# Side-chain edits in a nanobody against a MalT-like TPR protein

The target is a MalT-like TPR region domain-containing protein from an unclassified Paenibacillus, possibly represented here by a single domain.

Target sequence: MLPEPKMEWEIASWIASCHANAHMDQEQYGLAKPWAEISLHTRSTGRNTSPLIDLGIICMRLEQHDEAYSYLHQAYELGQERAFQGNPKDVLSYYKEERAKRK

Starting nanobody (VHH): QVQLVESGGGLVQAGGSLRLSCAASGNLGDINIVGWYRQTPGSQRELVATIPLGTDYYAGNTNYVDSVKGRFTISGDNAKNTVYLQMSSLKPEDTAVYYCNLTSFNIRTLELYDYWGQGTQVTVSS

Folding the sequences together gives this model.
């Protein structure tokens, strides 16, 4: 059963993603982070890796390495290297380096 | 306005357990994400775990950082607006001040607010 007001939640999720992306584009990662968290928790499907990659990048730039790894690893388990396409090349390299440090 | 009250910190021997509580009071938004963070001197606050609290639209994901996975469990009691962090198999490196964070979002006004507790000390002796 779908929760009533599904459309409002989908619009709010899309708006949160737009705020996060706008802040990321201006390298305002601290401001981007809470918007990306809302976007992650309002996904219509758990297979959408885009908010995981966004949070991973945000946390990577904020030097929050354990948190960055947790999001990027979730994205990797869902979509492997394909989940990283369309993003800066150093993000996948960063993930692989962090993974190698951890058991 | 929201207030967060943490409790449950203290001194425990390595291998022991503690349960932290974070009680939220006041006007919560529609989407409420509670996180436990920890901080040691000279370092920035680090995420430990998150959980959505309240309404469950498209939500339900708990998230843990690797260093606590399998040892810590985050859970919520929506009726009391309270989130718990059950910490087991504690190690000296878990020693830190633990903070509760609430990110609260109103889907109609599109306003996002961030709230922090005052922190509770957890000390794990060897």

The site is largely helical. The binder's complementarity-determining regions (CDRs) meet target residues from Trp9 to Ile15 and from Pro34 to Thr42, while its framework lies against the target between Glu63 and Gln74. Numbering is sequential along each chain and follows no antibody scheme.

All structures and outcomes are computed rather than measured, each effect coming from a comparison of predicted interfaces. Every step modifies the baseline, the best design so far.

## Ile33Leu/Leu112Ser

Ile33Leu in CDR1 with Leu112Ser in CDR3 ranks far lower than the starting design. Binder Leu112 rests on target Pro34 and Trp35, whereas the small, polar serine only grazes target His19. The nanobody shifts, and its residue 33 leaves target Glu37 and His41 for Pro34 and Trp35. Lost hydrophobic cover may contribute, although the two edits cannot be separated.

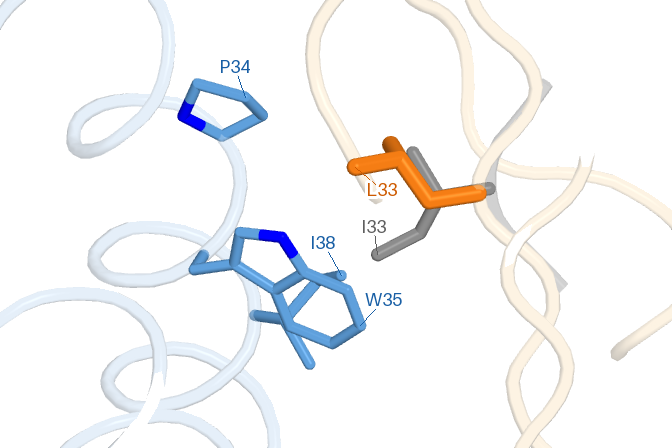
Ile33Leu near target Pro34, Trp35 and Ile38, with the old binder laid onto the new pose (old side chain gray, new orange, target blue). Each close-up shows one of several predicted models, with close polar atoms joined by dashes; the text follows the consensus of the predictions, so the two can differ.

## Tyr57Trp/Ile107Met

Tyr57Trp in CDR2 with Ile107Met in CDR3 gives a poorer predicted binder. Both original side chains lie against target Trp9. The tryptophan merely brushes target Pro3, and the methionine meets target Glu8, Ile11 and Ala12, so withdrawal from the broad Trp9 ring is a plausible cost.

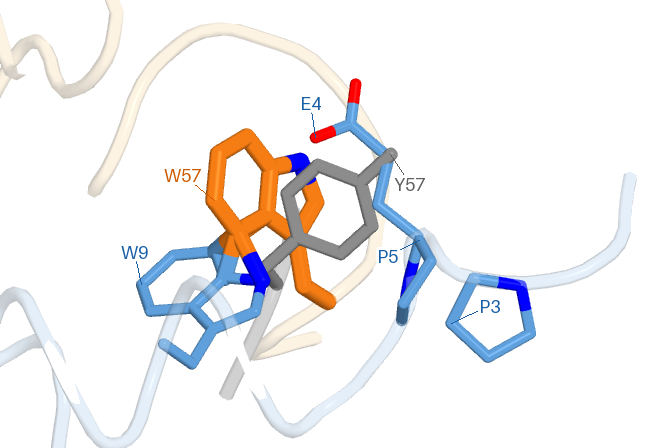
Tyr57Trp beside target Pro3, Pro5 and Trp9.

## Ile31Val/Tyr57Leu

Ile31Val/Tyr57Leu ranks higher and becomes the baseline. In CDR1, valine is one carbon smaller than isoleucine yet keeps its contacts with target Trp9, Ile38 and Thr42. Binder Leu57 only skims target Trp9 and His41. These contacts do not explain the gain.

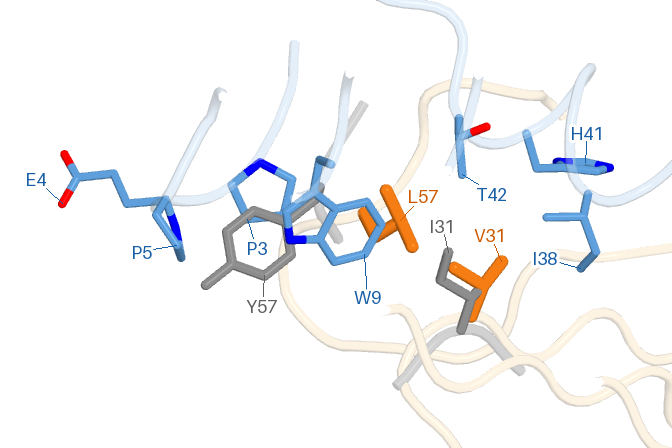
Ile31Val/Tyr57Leu among target Trp9, Ile38, His41 and Thr42.

## Phe105Ile

Phe105Ile is predicted to diminish binding sharply. The CDR3 phenylalanine sits against target Ala12, Trp35 and Ile38, joining two helical stretches. With isoleucine, the nanobody cannot be placed reliably, suggesting that a smaller, branched side chain cannot replace the flat ring.

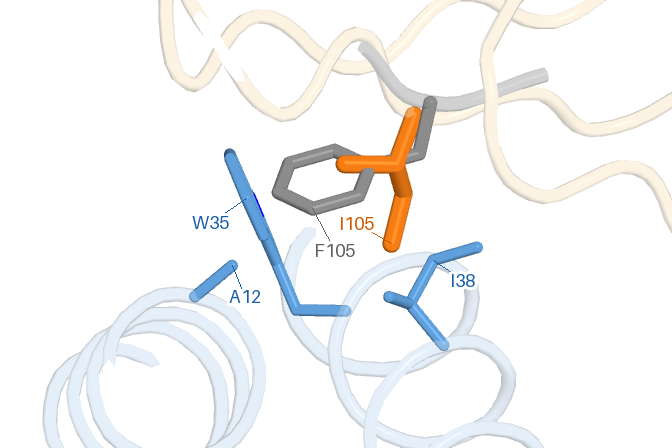
Phe105Ile, laid onto the earlier pose, with target Ala12, Trp35 and Ile38.

## Leu57Phe/Leu110Ala

With Leu57Phe/Leu110Ala, the modelled interaction gets much weaker. Binder Phe57 hardly reaches target Trp9, while shortening CDR3 residue 110 removes its contact with target Ile15. The pose moves, and binder Val31 and Ile107 lose target Ile38 and Trp9, respectively. The truncation may remove a hydrophobic support, but it is not tested alone.

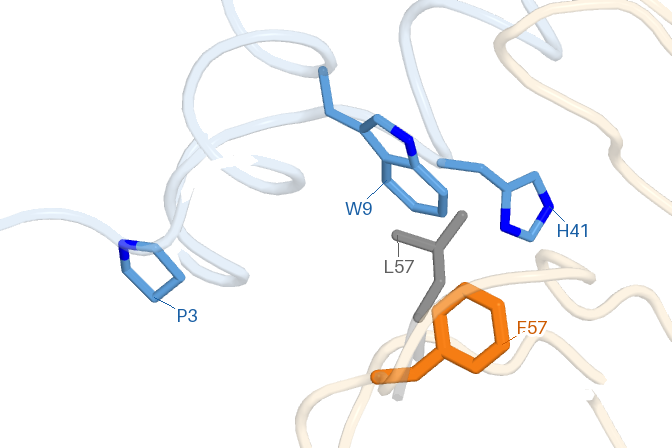
Leu57Phe near target Pro3, Trp9 and His41.

## Thr103Phe/Leu112Pro

Predicted affinity is far lower for Thr103Phe/Leu112Pro. In the baseline, CDR3 Thr103 touches target Pro34 and Ile38 and hydrogen-bonds to Glu37, while binder Leu112 covers target Pro34 and Trp35. The variant has no dependable pose. Phenylalanine could crowd the interface, and proline could distort the loop by restricting its backbone.

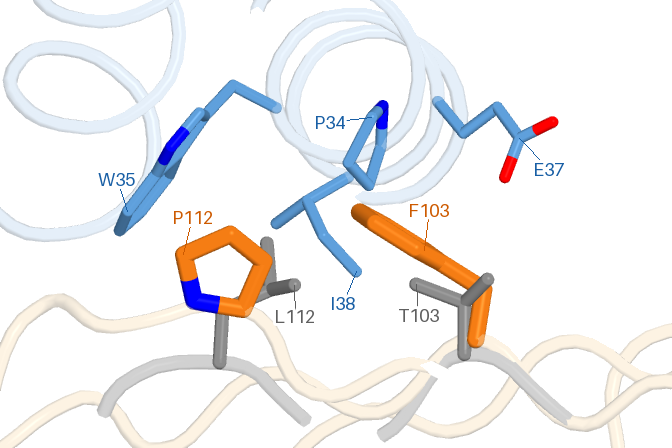
Thr103Phe/Leu112Pro, laid onto the earlier pose, with target Pro34, Trp35, Glu37 and Ile38.

## Phe105Trp

Phe105Trp ranks far lower. The larger ring keeps target Ala12, Trp35 and Ile38 and adds Ile15, and new hydrogen bonds form elsewhere. However, binder Val31, Ile107 and Leu110 lose target Ile38, Trp9 and Ile15, respectively. The extra bulk seems to displace its neighbours.

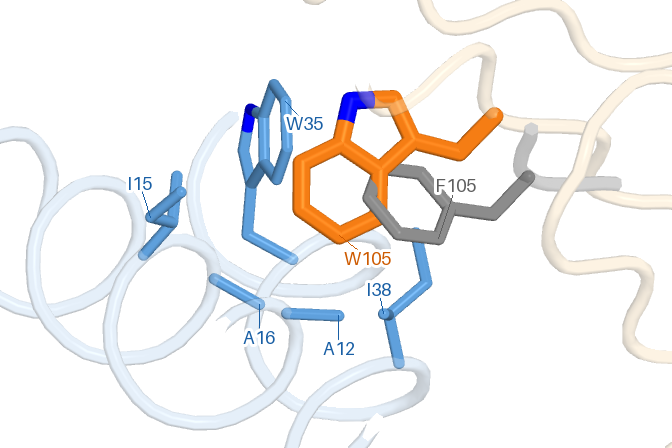
Phe105Trp against target Ala12, Ile15, Trp35 and Ile38.

## Phe105Val/Ile107Asn

Phe105Val/Ile107Asn is a much poorer predicted binder. The original pair covers target Trp9, Ala12, Trp35 and Ile38, and the variant's placement is uncertain. Shrinking one side chain and making the other polar probably leaves this nonpolar surface poorly matched.

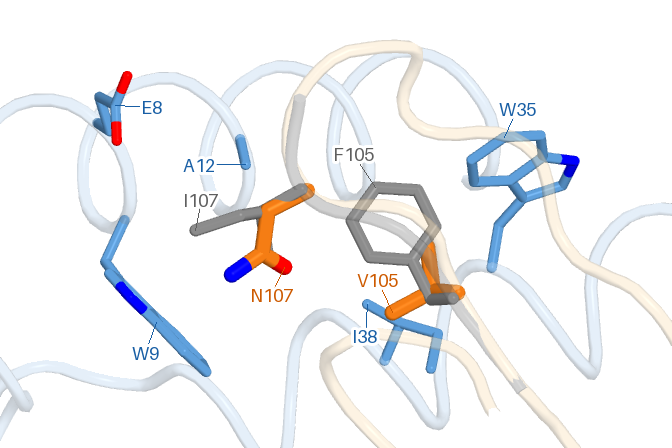
Phe105Val/Ile107Asn, laid onto the earlier pose, with target Trp9, Ala12, Trp35 and Ile38.

## Ile33Val/Leu110Ile

Ile33Val/Leu110Ile lowers predicted affinity greatly. Binder residue 33 still meets target His41, and residue 110 still meets target Ile15, although binder Ile107 loses target Trp9. Such modest contact changes do not readily account for so large a drop.

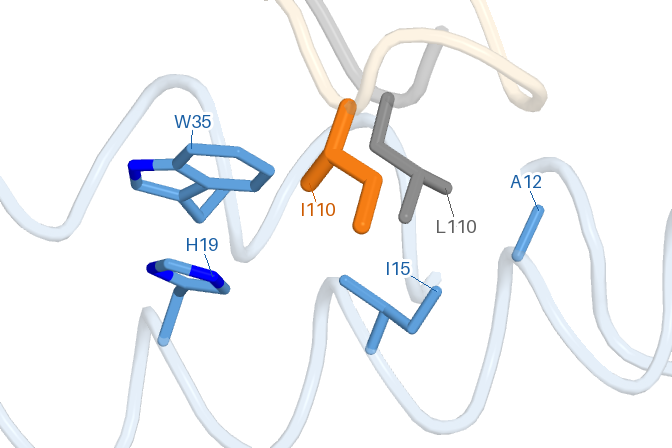
Leu110Ile beside target Ala12, Ile15, His19 and Trp35.

## Leu57Tyr/Leu110Tyr

Leu57Tyr/Leu110Tyr is predicted to boost binding, and both edits join Val31 in the baseline. The restored Tyr57 lies on target Trp9 again, Tyr110 spans target Ala12 as well as Ile15, and binder Arg108 gains contact with target Glu8. The rings plausibly cover this helix more fully than the leucines, though neither can be credited alone.

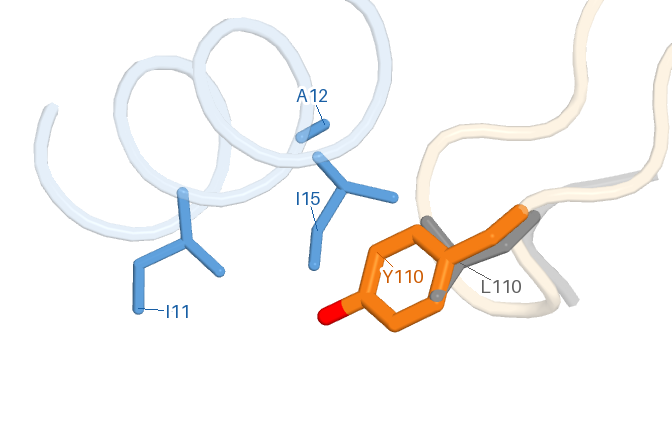
Leu110Tyr beside target Ile11, Ala12 and Ile15.

## Tyr58His/Ile107Met

Tyr58His/Ile107Met ranks far lower than the new baseline. Beforehand, CDR2 Tyr58 touches target Ser44, and binder Ile107 touches target Glu8, Trp9 and Ala12. Afterwards, no reliable arrangement emerges. Methionine also appears in the earlier Tyr57Trp pair, hinting that its flexible chain fits less well than branched isoleucine.

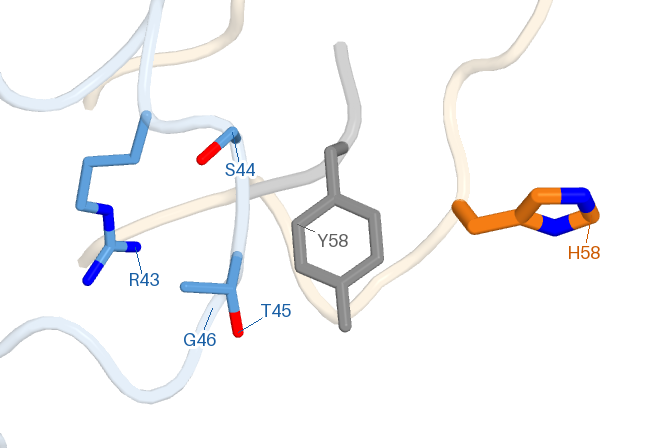
Tyr58His, laid onto the earlier pose, with target Arg43, Ser44 and Thr45.

## Val31Tyr/Ile107Tyr

The modelled interaction becomes far weaker with Val31Tyr/Ile107Tyr. Both aliphatic residues contact target Trp9, with Val31 also reaching target Ile38 and Thr42. The variant yields no trustworthy complex, perhaps because the space around Trp9 cannot accommodate the added rings.

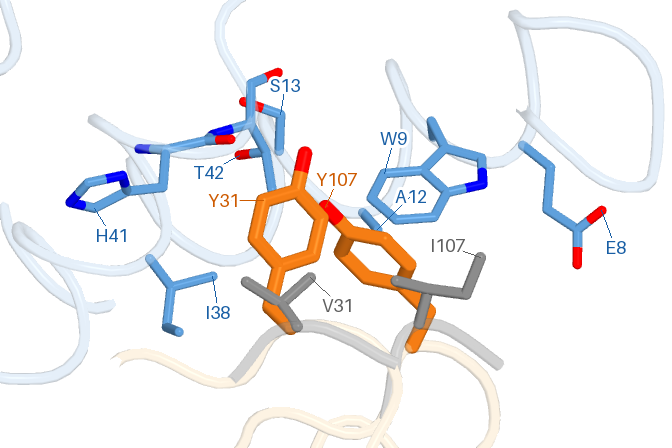
Val31Tyr/Ile107Tyr, laid onto the earlier pose, with target Trp9, Ala12, Ile38 and Thr42.

## Tyr57Met/Ile107Asn

Tyr57Met/Ile107Asn makes a far poorer predicted binder. Both edits replace partners of target Trp9, exchanging a ring for a flexible chain and a hydrocarbon for an amide. Poorer packing there is a reasonable inference, but the pose is too uncertain to show it.

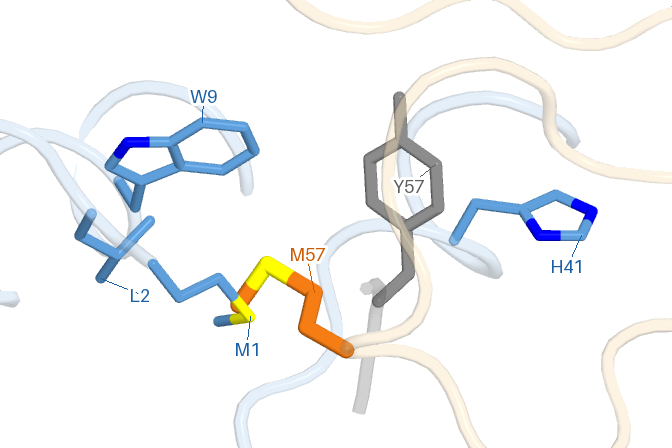
Tyr57Met, laid onto the earlier pose, with target Met1, Leu2, Trp9 and His41.

## Asp30Val

Asp30Val in CDR1 ranks much lower. The aspartate only brushes target Trp9, and the valine only brushes target Glu8. Nevertheless, the nanobody shifts: its Val31 loses target Ile38, and framework Gln44 loses a hydrogen bond to the backbone of target Glu63. Aspartate may therefore matter indirectly, by shaping the loop.

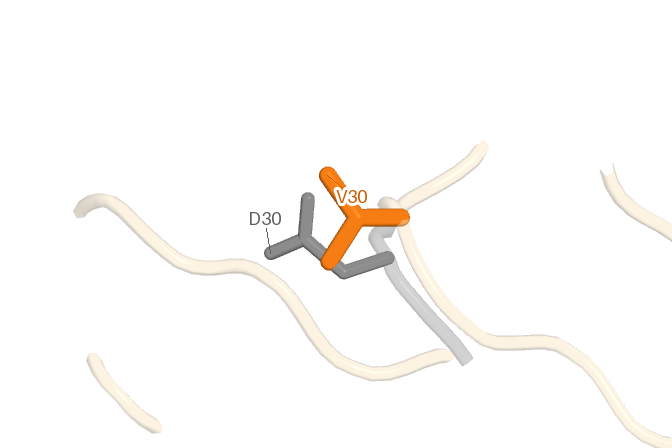
Asp30Val, with the old binder laid onto the new pose and no target residue close enough to draw.

## Thr103Val

Predicted affinity is higher with Thr103Val, which enters the baseline. Replacing the hydroxyl with a methyl preserves the branched shape but gives up a hydrogen bond to target Glu37. Valine contacts target Pro34 as well as Ile38, and binder Ile33 now lies against target Glu37. Nonpolar packing apparently outweighs the hydrogen bond, whose partners must shed water to meet.

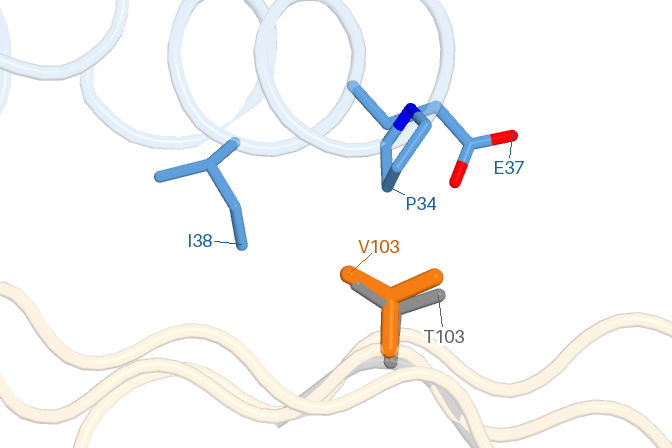
Thr103Val against target Pro34, Glu37 and Ile38.

## Asp30Gly/Leu112Pro

Asp30Gly/Leu112Pro is predicted to diminish binding greatly. Binder Asp30 scarcely reaches target Trp9, whereas Leu112 rests on target Pro34 and Trp35. The variant cannot be positioned with confidence. Glycine may loosen CDR1 and proline may bend CDR3, and either could be responsible.

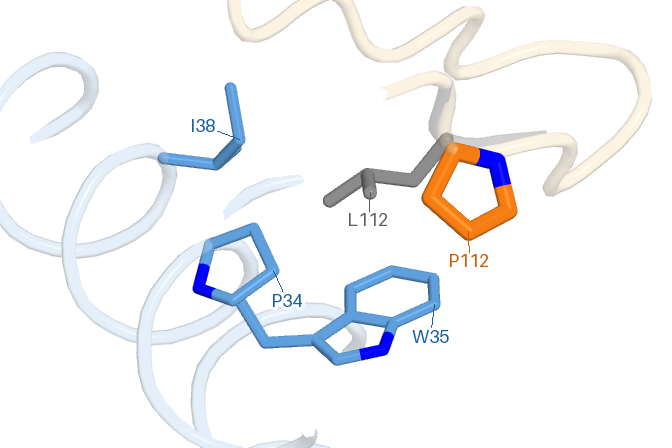
Leu112Pro, laid onto the earlier pose, with target Pro34, Trp35 and Ile38.

## Tyr58Lys

Tyr58Lys leaves predicted affinity about the same and is not carried forward. In this baseline, the tyrosine hydrogen-bonds to the backbone of target Lys6 and touches target Trp9, Thr42, Arg43 and Ser44. Lysine makes no persistent contact, and binder Tyr57 loses target Pro5. The contacts do not explain this tolerance, a reminder that a well-connected residue can be replaceable.

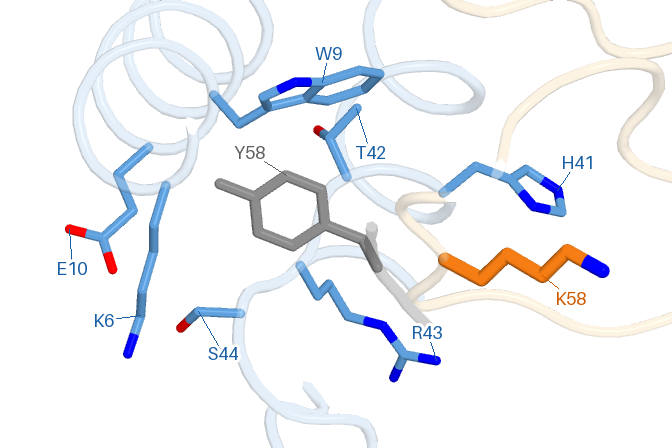
Tyr58Lys near target Lys6, Trp9, Thr42, Arg43 and Ser44.

## Ile31Val/Thr103Val/Leu110Tyr

The best design overall carries Ile31Val/Thr103Val/Leu110Tyr, with position 57 back at tyrosine. It ranks far higher than the start, and its interface is predicted with confidence.

Final sequence: QVQLVESGGGLVQAGGSLRLSCAASGNLGDVNIVGWYRQTPGSQRELVATIPLGTDYYAGNTNYVDSVKGRFTISGDNAKNTVYLQMSSLKPEDTAVYYCNLVSFNIRTYELYDYWGQGTQVTVSS

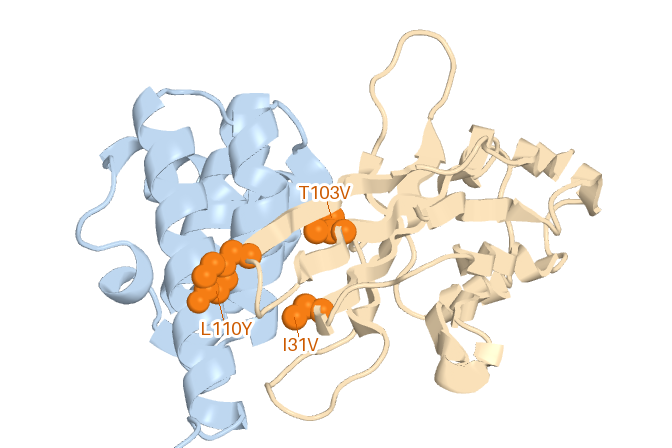
The final complex, with the target pale blue, the binder pale orange and the side chains of Ile31Val/Thr103Val/Leu110Tyr as orange spheres.

The predictions favor a closely fitted hydrophobic surface. In CDR3, this means Phe105 against target Ala12, Trp35 and Ile38, Ile107 against target Trp9 and Ala12, and Leu112 against target Pro34 and Trp35. Valine is preferred to threonine at binder position 103, and tyrosine at 110 appears to suit target Ala12 and Ile15. In CDR1, compact Val31 and Ile33 flank target Ile38, while CDR2 Tyr57 adds a ring against target Trp9. Of these preferences, only those at 103 and 105 rest on single edits.

Around this core, binder Arg108 forms a salt bridge with target Glu8, and framework Gln44 and Asn63 supply hydrogen bonds, although none is tested by an edit. Binder position 58 tolerates lysine, whereas Asp30 is best retained despite its slight contact. The predictions disfavor making Phe105 smaller or larger. On the weaker evidence of paired edits, they also disfavor methionine, asparagine or tyrosine at 107, serine or proline at 112, alanine or isoleucine at 110, leucine or valine at 33, and aromatic bulk at 31 or 103.